The target is thioredoxin from Alphaproteobacteria.

Target sequence: MVTNSAGAAELIMVRQAGCPWCTLWDREIGSVYPKSDEGRFAPLRHLDIRAPLPAFVKEPVTVTPTFILVEGSREVGRITGYPGESFFWEMLSEILVLSSFTRGHPP

Starting antibody Fv, numbered sequentially along each chain: VH: QVQLQQSGAELARPGASVKLSCKASGYTFTDYAMSWVKQRTGQGLEWIGENDIYIDLTYHNEKFRGKATLTADKSSSTAYVQLSSLTSEDSAVYFCARTNEGGALAYWGQGTLVTVSA VL: DVLMTQTPLSLPVSLGDQASISCRSSQSLLKYNLNNLLEWYLQKPGQSPKLLIYKVSNRFSGVPDRFSGSGSGTDFTLKISRVEAEDLGVYYCFQNTYLPLTFGGGTKLEIK

Modelled complex:
Amino acid sequence: MVTNSAGAAELIMVRQAGCPWCTLWDREIGSVYPKSDEGRFAPLRHLDIRAPLPAFVKEPVTVTPTFILVEGSREVGRITGYPGESFFWEMLSEILVLSSFTRGHPP
Amino acid sequence: QVQLQQSGAELARPGASVKLSCKASGYTFTDYAMSWVKQRTGQGLEWIGENDIYIDLTYHNEKFRGKATLTADKSSSTAYVQLSSLTSEDSAVYFCARTNEGGALAYWGQGTLVTVSA
Amino acid sequence: DVLMTQTPLSLPVSLGDQASISCRSSQSLLKYNLNNLLEWYLQKPGQSPKLLIYKVSNRFSGVPDRFSGSGSGTDFTLKISRVEAEDLGVYYCFQNTYLPLTFGGGTKLEIK
């Protein structure tokens, strides 16, 4: 009944071409992410490591890939590097707890 | 050995479009980005943009947004730049260049001359 | 956009001379794992550019050791210890730290 009034969420993937771990993420997660509950809540946005981060993201990015969950004008959490498929989803679930992500997405 | 073979010279009228190609060989095409660089006669180099080929995502120099469209065909290992709404200012040599790790433009095509004349 | 300013615009030399070319960026290229992604390219007449130096000071494969690069932050230098005829052409610096990627205006190395 209580509606979510938080700003729109995104998952920012900071990457670069030729990054082996970025390529692996693309193959293992990339096609399924937009179809997941997580991906519908926080659509993926690609950001080249050479591009400026949003001003509210205070900590630098030093590793590619790095995934930054943002909601509204706030960094909720991040995943540094790609730890493999199972661990990626587990880590994403943990940082999503700090967001407005809820069971509002029916199966 | 890495080779980038570009398509031949183009002569076009103002308002037309042309599509330039850059065929890559000697490496795994999708492992590297392809940049495009413009050089007008007697002038310097301008970076047009870069295509991250695996995910087919383009990073443009804003000066070329709407002018240049970067694409790739993975099955033929060929990168393209399409130039639209041609004017005399688009007359130049256009190079493709493959990035290395770290983004350096290590391998260059031979360039394609585009001439736009009324 | 990061403006890359090269000096001089033209550098007349005699063969065997030492040559020095300066490149200055409008903002620091110090950015964590993208620190000083500064490159030098040579374009000989009628040819495509060729990579000489990447990451300020690393010579690309096949580049003679008479070429050296140095600098950090905003100020960078390419030196050629003994200019040979094959070194003549236009030299460009290029920054690869910030989008959009930008070239310097070029320095023409020519016989005086």

All structures and binding outcomes here come from computation, not from experiment.

## Step 1: VL L99F

With VL L99F in CDR-L3, predicted binding is much stronger. The leucine packs against target D48 and R50 and makes a backbone hydrogen bond with R50. Phenylalanine loses that bond but keeps the packing and extends it to A51, so the broader ring probably covers this patch better. Elsewhere, VH D31 gains a backbone hydrogen bond with target G18, while VL L101 eases away from R50. This variant becomes the current lead.

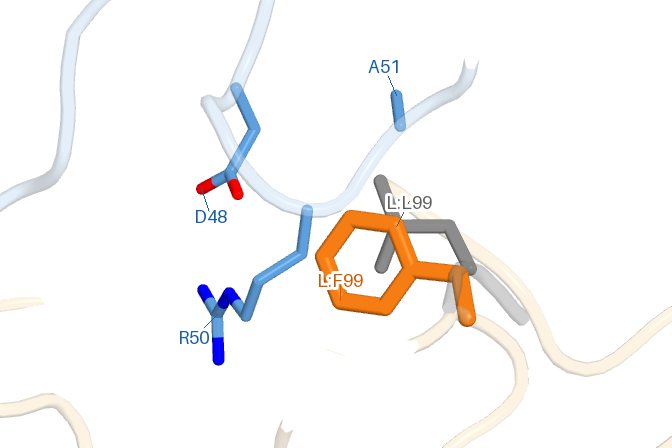
VL L99F beside target D48, R50 and A51, with the old side chain in gray, the new one in orange and target residues in blue. In every panel, a dashed line is a polar contact in that particular model; the text follows the consensus of the predictions, so the two can differ.

## Step 2: VH I55Y

VH I55Y, in CDR-H2, is computed to be unfavorable. Isoleucine rests on target R15 and H46. Tyrosine retains both contacts and also reaches D26, forming a hydrogen bond. The contacts alone do not explain the loss, though the ring may be awkward to accommodate. The current lead stands.

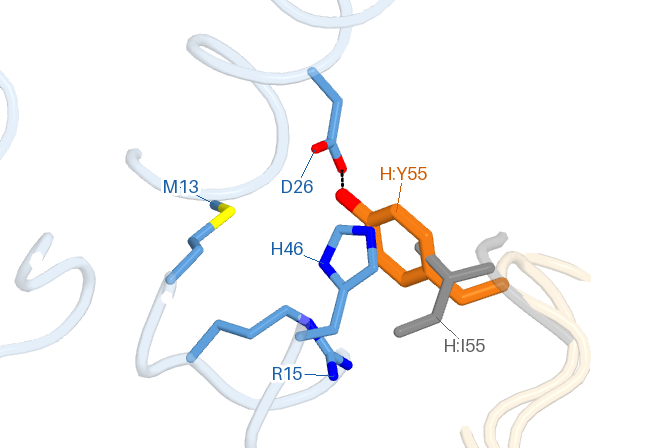
VH I55Y with target M13, R15, D26 and H46.

## Step 3: VH I55V + L57K

Predicted binding is stronger with VH I55V + L57K. Valine preserves the packing on target R15 and H46 with one carbon fewer. Nearby, VH L57 only grazes H46, whereas lysine hydrogen bonds to its backbone. That bond is a plausible source of the gain, but the two mutations are not tested separately here. Both join the current lead.

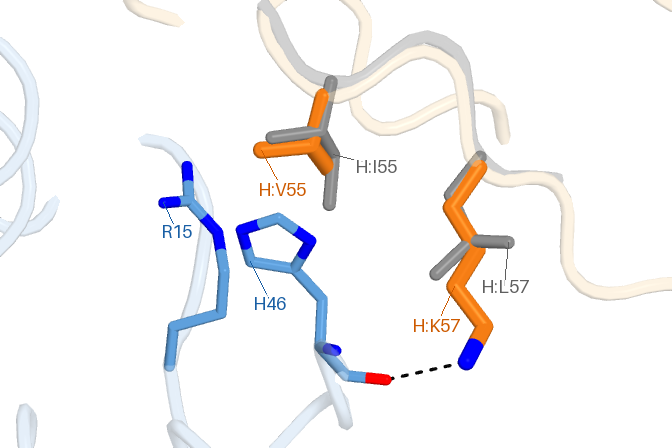
VH I55V + L57K with target R15 and H46.

## Step 4: VH E50Q + Y54W

The CDR-H2 pair VH E50Q + Y54W is computed to be strongly unfavorable. In the current lead, VH E50 forms a salt bridge with target R50 despite lying near the acidic D48, and VH Y54 leans on the helix residue D26. The variant yields no reliable model of the complex. Removing the charge or enlarging the ring could each be responsible, and neither mutation is kept.

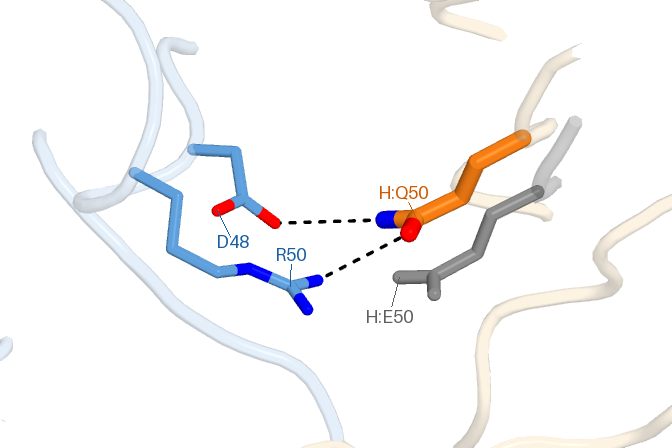
VH E50Q with target D48 and R50.

## Step 5: VL Y32N

VL Y32N, in CDR-L1, leaves predicted binding essentially unchanged. Asparagine lies against target P60 and T62 just as tyrosine does, suggesting that the aromatic ring contributes little here. The current lead retains tyrosine.

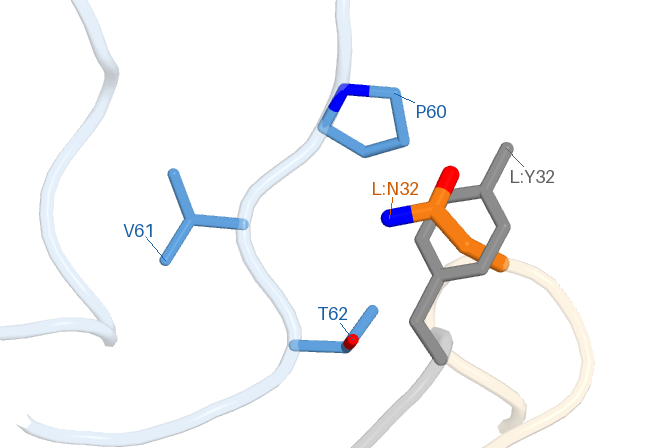
VL Y32N with target P60, V61 and T62.

## Step 6: VH Y32N + M34I + Y54L + VL L34G

Combining VH Y32N + M34I + Y54L + VL L34G makes predicted binding stronger. In CDR-H1, VH position 32 trades packing on target G18 for a glancing contact with A17, and position 34 has no consistent target contact before or after. VH L54 only brushes R15 and D26, where tyrosine packed on D26. VL G34 gives up the leucine's contacts with I49 and R50.

Meanwhile, VL F99 recovers the backbone hydrogen bond with target R50. Trimming side chains may let the loops settle better, although no single mutation can be credited. All four enter the current lead.

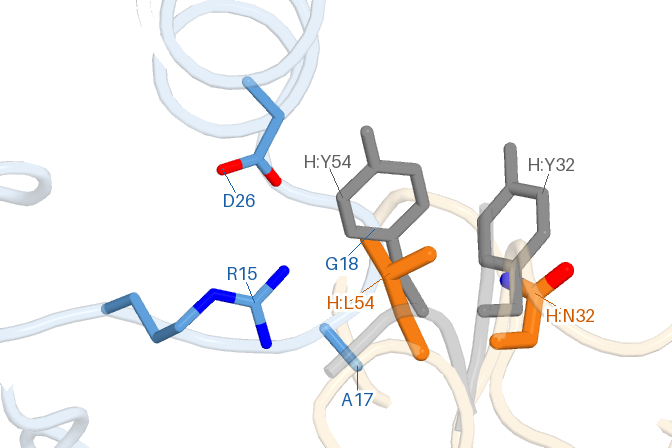
VH Y54L and VH Y32N with target R15, A17, G18 and D26.

## Step 7: VH D52Y + VL Y98R

For VH D52Y + VL Y98R, predicted binding is far weaker, and no dependable pose emerges. In the current lead, VH D52 forms a salt bridge with target R15 while sitting near D48, and VL Y98 lightly touches R50. The pair removes a negative charge facing one arginine and adds a positive charge near another, so either could be costly. Both are discarded.

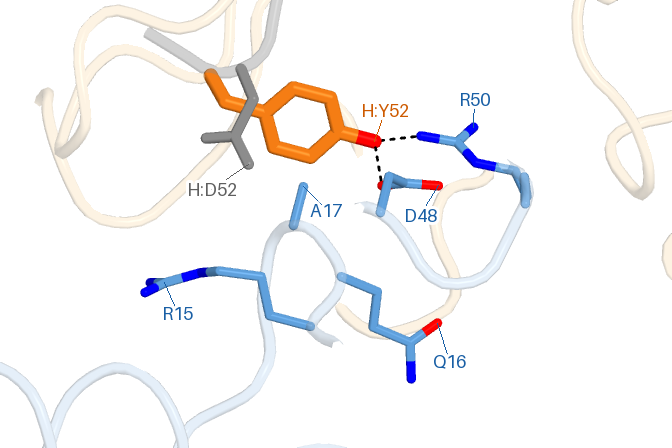
VH D52Y with target R15, Q16, A17, D48 and R50.

## Step 8: VH V55I + Y59M + VL N96F + F99I

The set VH V55I + Y59M + VL N96F + F99I is computed to be highly unfavorable. The variant cannot be placed with confidence, so only the old contacts offer clues. VH V55 packs on target R15 and H46. VH Y59 hydrogen bonds to the D48 backbone and covers D48 and A51, VL N96 hydrogen bonds to R50, and VL F99 lies across D48, R50 and A51.

Losing two aromatic rings and a polar partner for R50 plausibly dismantles this patch, but the blame cannot be apportioned. The current lead is unchanged.

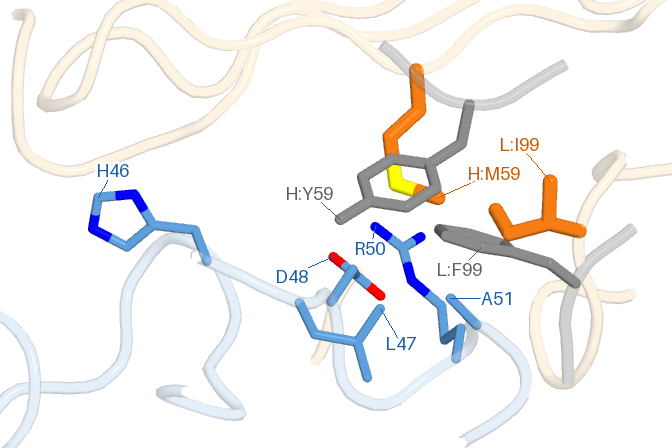
VH Y59M and VL F99I with target H46, L47, D48, R50 and A51.

## Step 9: VH D52E

VH D52E gives weaker predicted binding. The longer acid switches its salt bridge from target R15 to R50 and presses against the like-charged D48. VH D31 also loses its backbone bond with G18. Since the charge is unchanged, reach appears to matter: aspartate pairs with R15 without crowding D48, and it stays in the current lead.

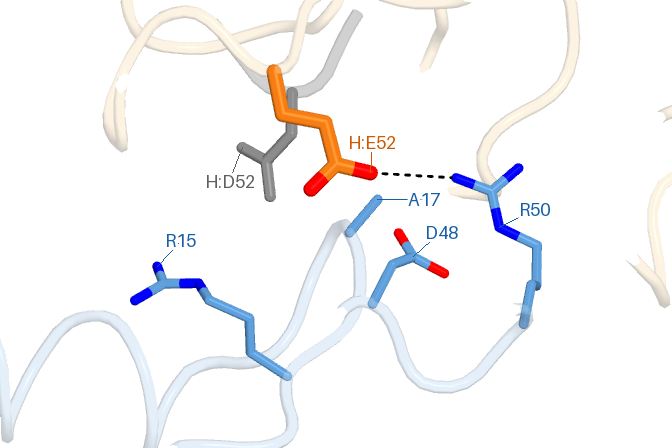
VH D52E with target R15, A17, D48 and R50.

## Step 10: VL Y32I + N33Y + Y98F

Together, VL Y32I + N33Y + Y98F are computed to be favorable. VL Y32 by now packs on target I49, as does its isoleucine replacement, and VL position 98 stays at the fringe of R50.

The clearest difference is at VL position 33. Asparagine only skims the target loop at T62 and V63. Tyrosine makes a backbone-to-backbone hydrogen bond with T62, packs on V63, and hydrogen bonds to both the backbone and side chain of T64. This network is the likeliest explanation, though it is not isolated. All three mutations are carried into the current lead.

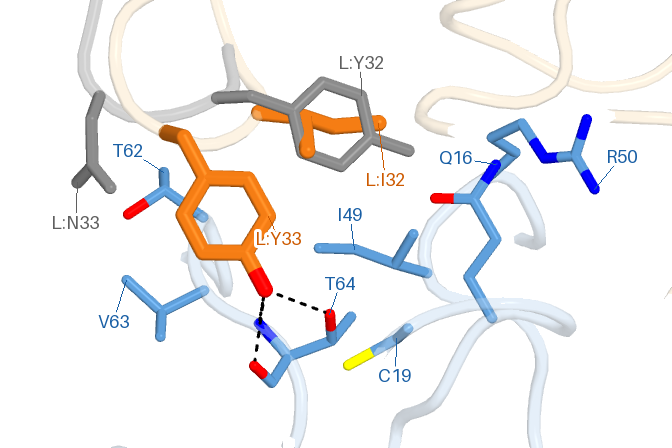
VL Y32I + N33Y with target Q16, C19, I49, R50 and T62 to T64.

## Step 11: VH V55I + VL Y33P

Predicted binding is weaker for VH V55I + VL Y33P. Isoleucine meets target R15 and H46 as valine does. Proline, lacking both a backbone NH and a hydroxyl, replaces the tyrosine's network with a faint touch on T62, which probably accounts for the decline. VL I32 also shifts from I49 to T62, VH Y59 leaves A51, and VH D52 picks up A17. Neither mutation is retained.

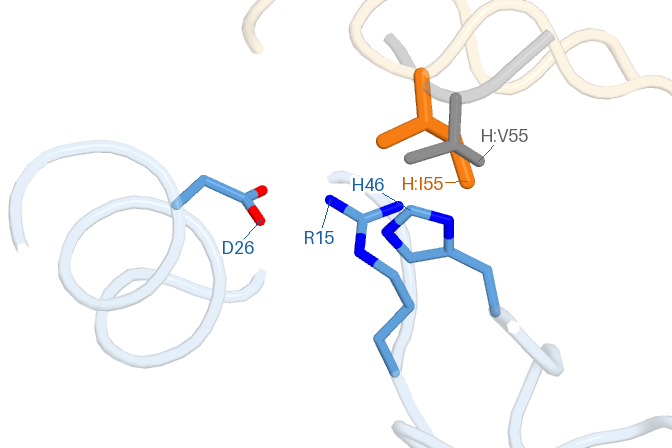
VH V55I with target R15, D26 and H46.

## Step 12: VH D31F + Y59W + VL Y33S + T97L

With VH D31F + Y59W + VL Y33S + T97L, predicted binding is much weaker and the pose becomes uncertain. Three of these positions supply hydrogen bonds in the current lead: VH D31 to target G18, VH Y59 to D48, and VL Y33 to T62 and T64. VL T97 makes only marginal contact with R50. Serine is probably too short to stand in for tyrosine, and tryptophan lacks its hydroxyl, but the individual effects are unknown. The set is dropped.

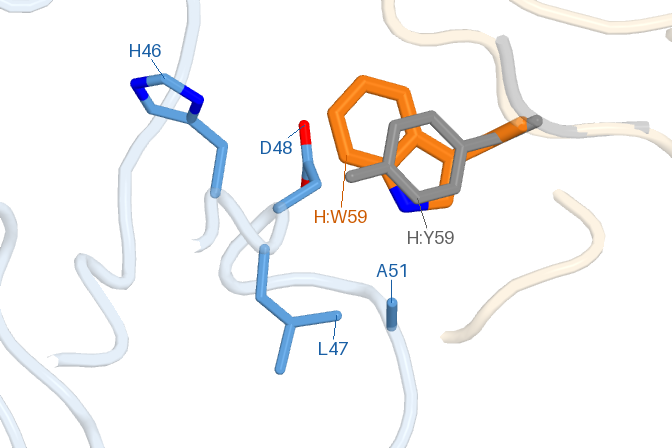
VH Y59W, laid onto the earlier design's pose, with target H46, L47, D48 and A51.

## Step 13: VH A33S + V55F + VL L101N

VH A33S + V55F + VL L101N is computed to be very unfavorable. VH position 33 loses its slight contact with target A17, phenylalanine still packs on R15 and H46, and VL position 101 remains peripheral to R50. However, the salt bridge between VH D52 and R15 disappears. The ring may disturb that pairing, although the other mutations could contribute. The current lead stays.

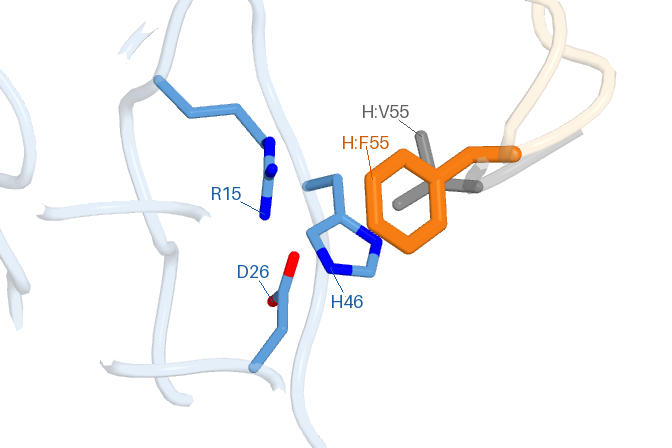
VH V55F with target R15, D26 and H46.

## Step 14: VH V55G

On its own, VH V55G makes predicted binding weaker. Glycine forms a hydrogen bond from its backbone to target H46 but has no side chain to pack on R15 and H46. VL K31 also loses its bond to the I49 backbone. Lost packing and a more flexible loop may outweigh the new bond, so valine remains.

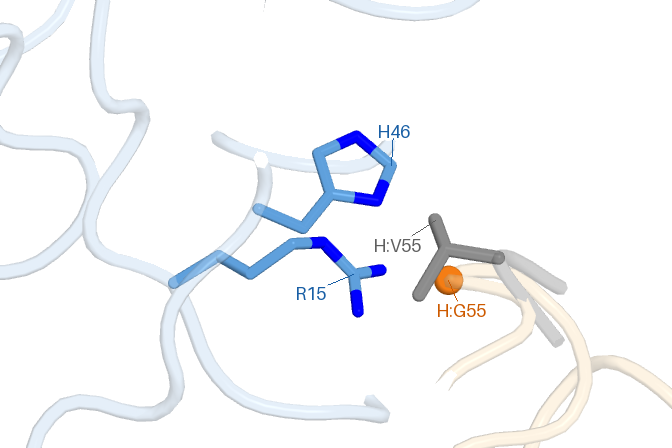
VH V55G with target R15 and H46.

## Step 15: VL L101D

Predicted binding is far weaker with VL L101D. Leucine only brushes target R50, while aspartate forms a salt bridge with it. VH D52 gains contact with A17, but VL N96 loses its hydrogen bond to R50 and VH Y59 loses contact with A51. R50 already pairs with VH E50, so another acid may disrupt existing partners while being costly to strip of water. The mutation is not kept.

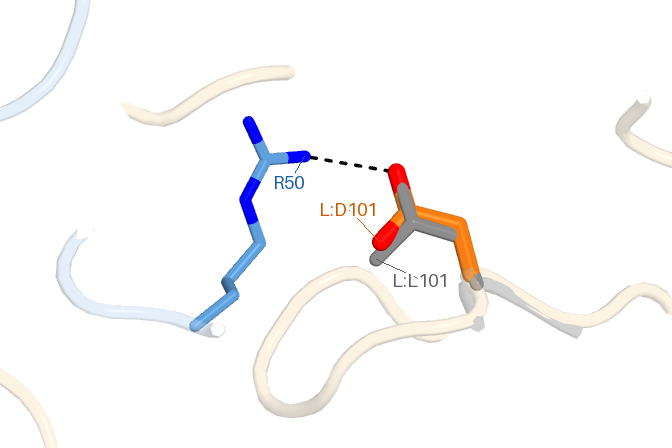
VL L101D with target R50.

## What this target wants from a binder

The best design is the lead from step 10, carrying VH Y32N + M34I + Y54L + I55V + L57K and VL Y32I + N33Y + L34G + Y98F + L99F. Its modelled interface is confident, and its predicted binding is much stronger than that of the starting antibody.

Final sequence: VH: QVQLQQSGAELARPGASVKLSCKASGYTFTDNAISWVKQRTGQGLEWIGENDILVDKTYHNEKFRGKATLTADKSSSTAYVQLSSLTSEDSAVYFCARTNEGGALAYWGQGTLVTVSA VL: DVLMTQTPLSLPVSLGDQASISCRSSQSLLKIYGNNLLEWYLQKPGQSPKLLIYKVSNRFSGVPDRFSGSGSGTDFTLKISRVEAEDLGVYYCFQNTFFPLTFGGGTKLEIK

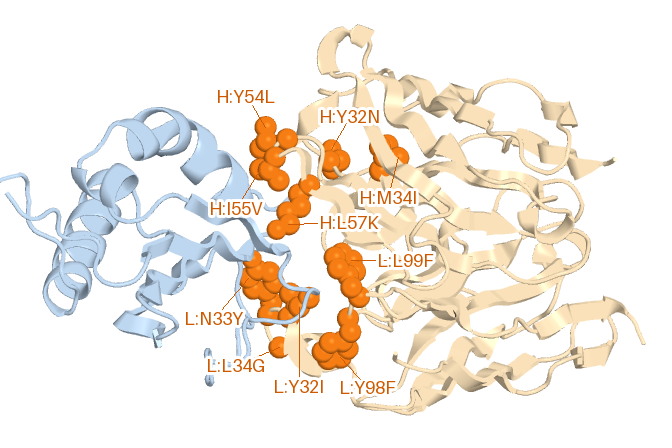
The whole final complex, with the target in pale blue, the binder in pale orange and side chains that differ from the start as orange spheres.

The predictions favor one acid for each of two target arginines: a short aspartate at VH 52 for R15, and glutamate at VH 50 for R50. Around target D48, R50 and A51, they favor the rings of VL F99 and VH Y59, with VL N96 as a neutral hydrogen bond partner for R50. Of these rings, only F99 is supported by a single mutation.

Along target R15 and H46, a compact hydrophobic residue such as valine suits VH 55, with VH K57 bonding to the H46 backbone. Tyrosine at VL 33 appears well matched to the T62 to T64 loop. VH D31 and VL K31 add hydrogen bonds to the backbone at G18 and I49, while VL 32 does not seem to need a ring.

The predictions argue against aromatic residues or glycine at VH 55, a longer acid at VH 52, an extra acid at VL 101, and replacing several hydrogen-bonding residues at once. On this surface, a new polar contact is not enough to strengthen predicted binding, especially when it displaces established ones.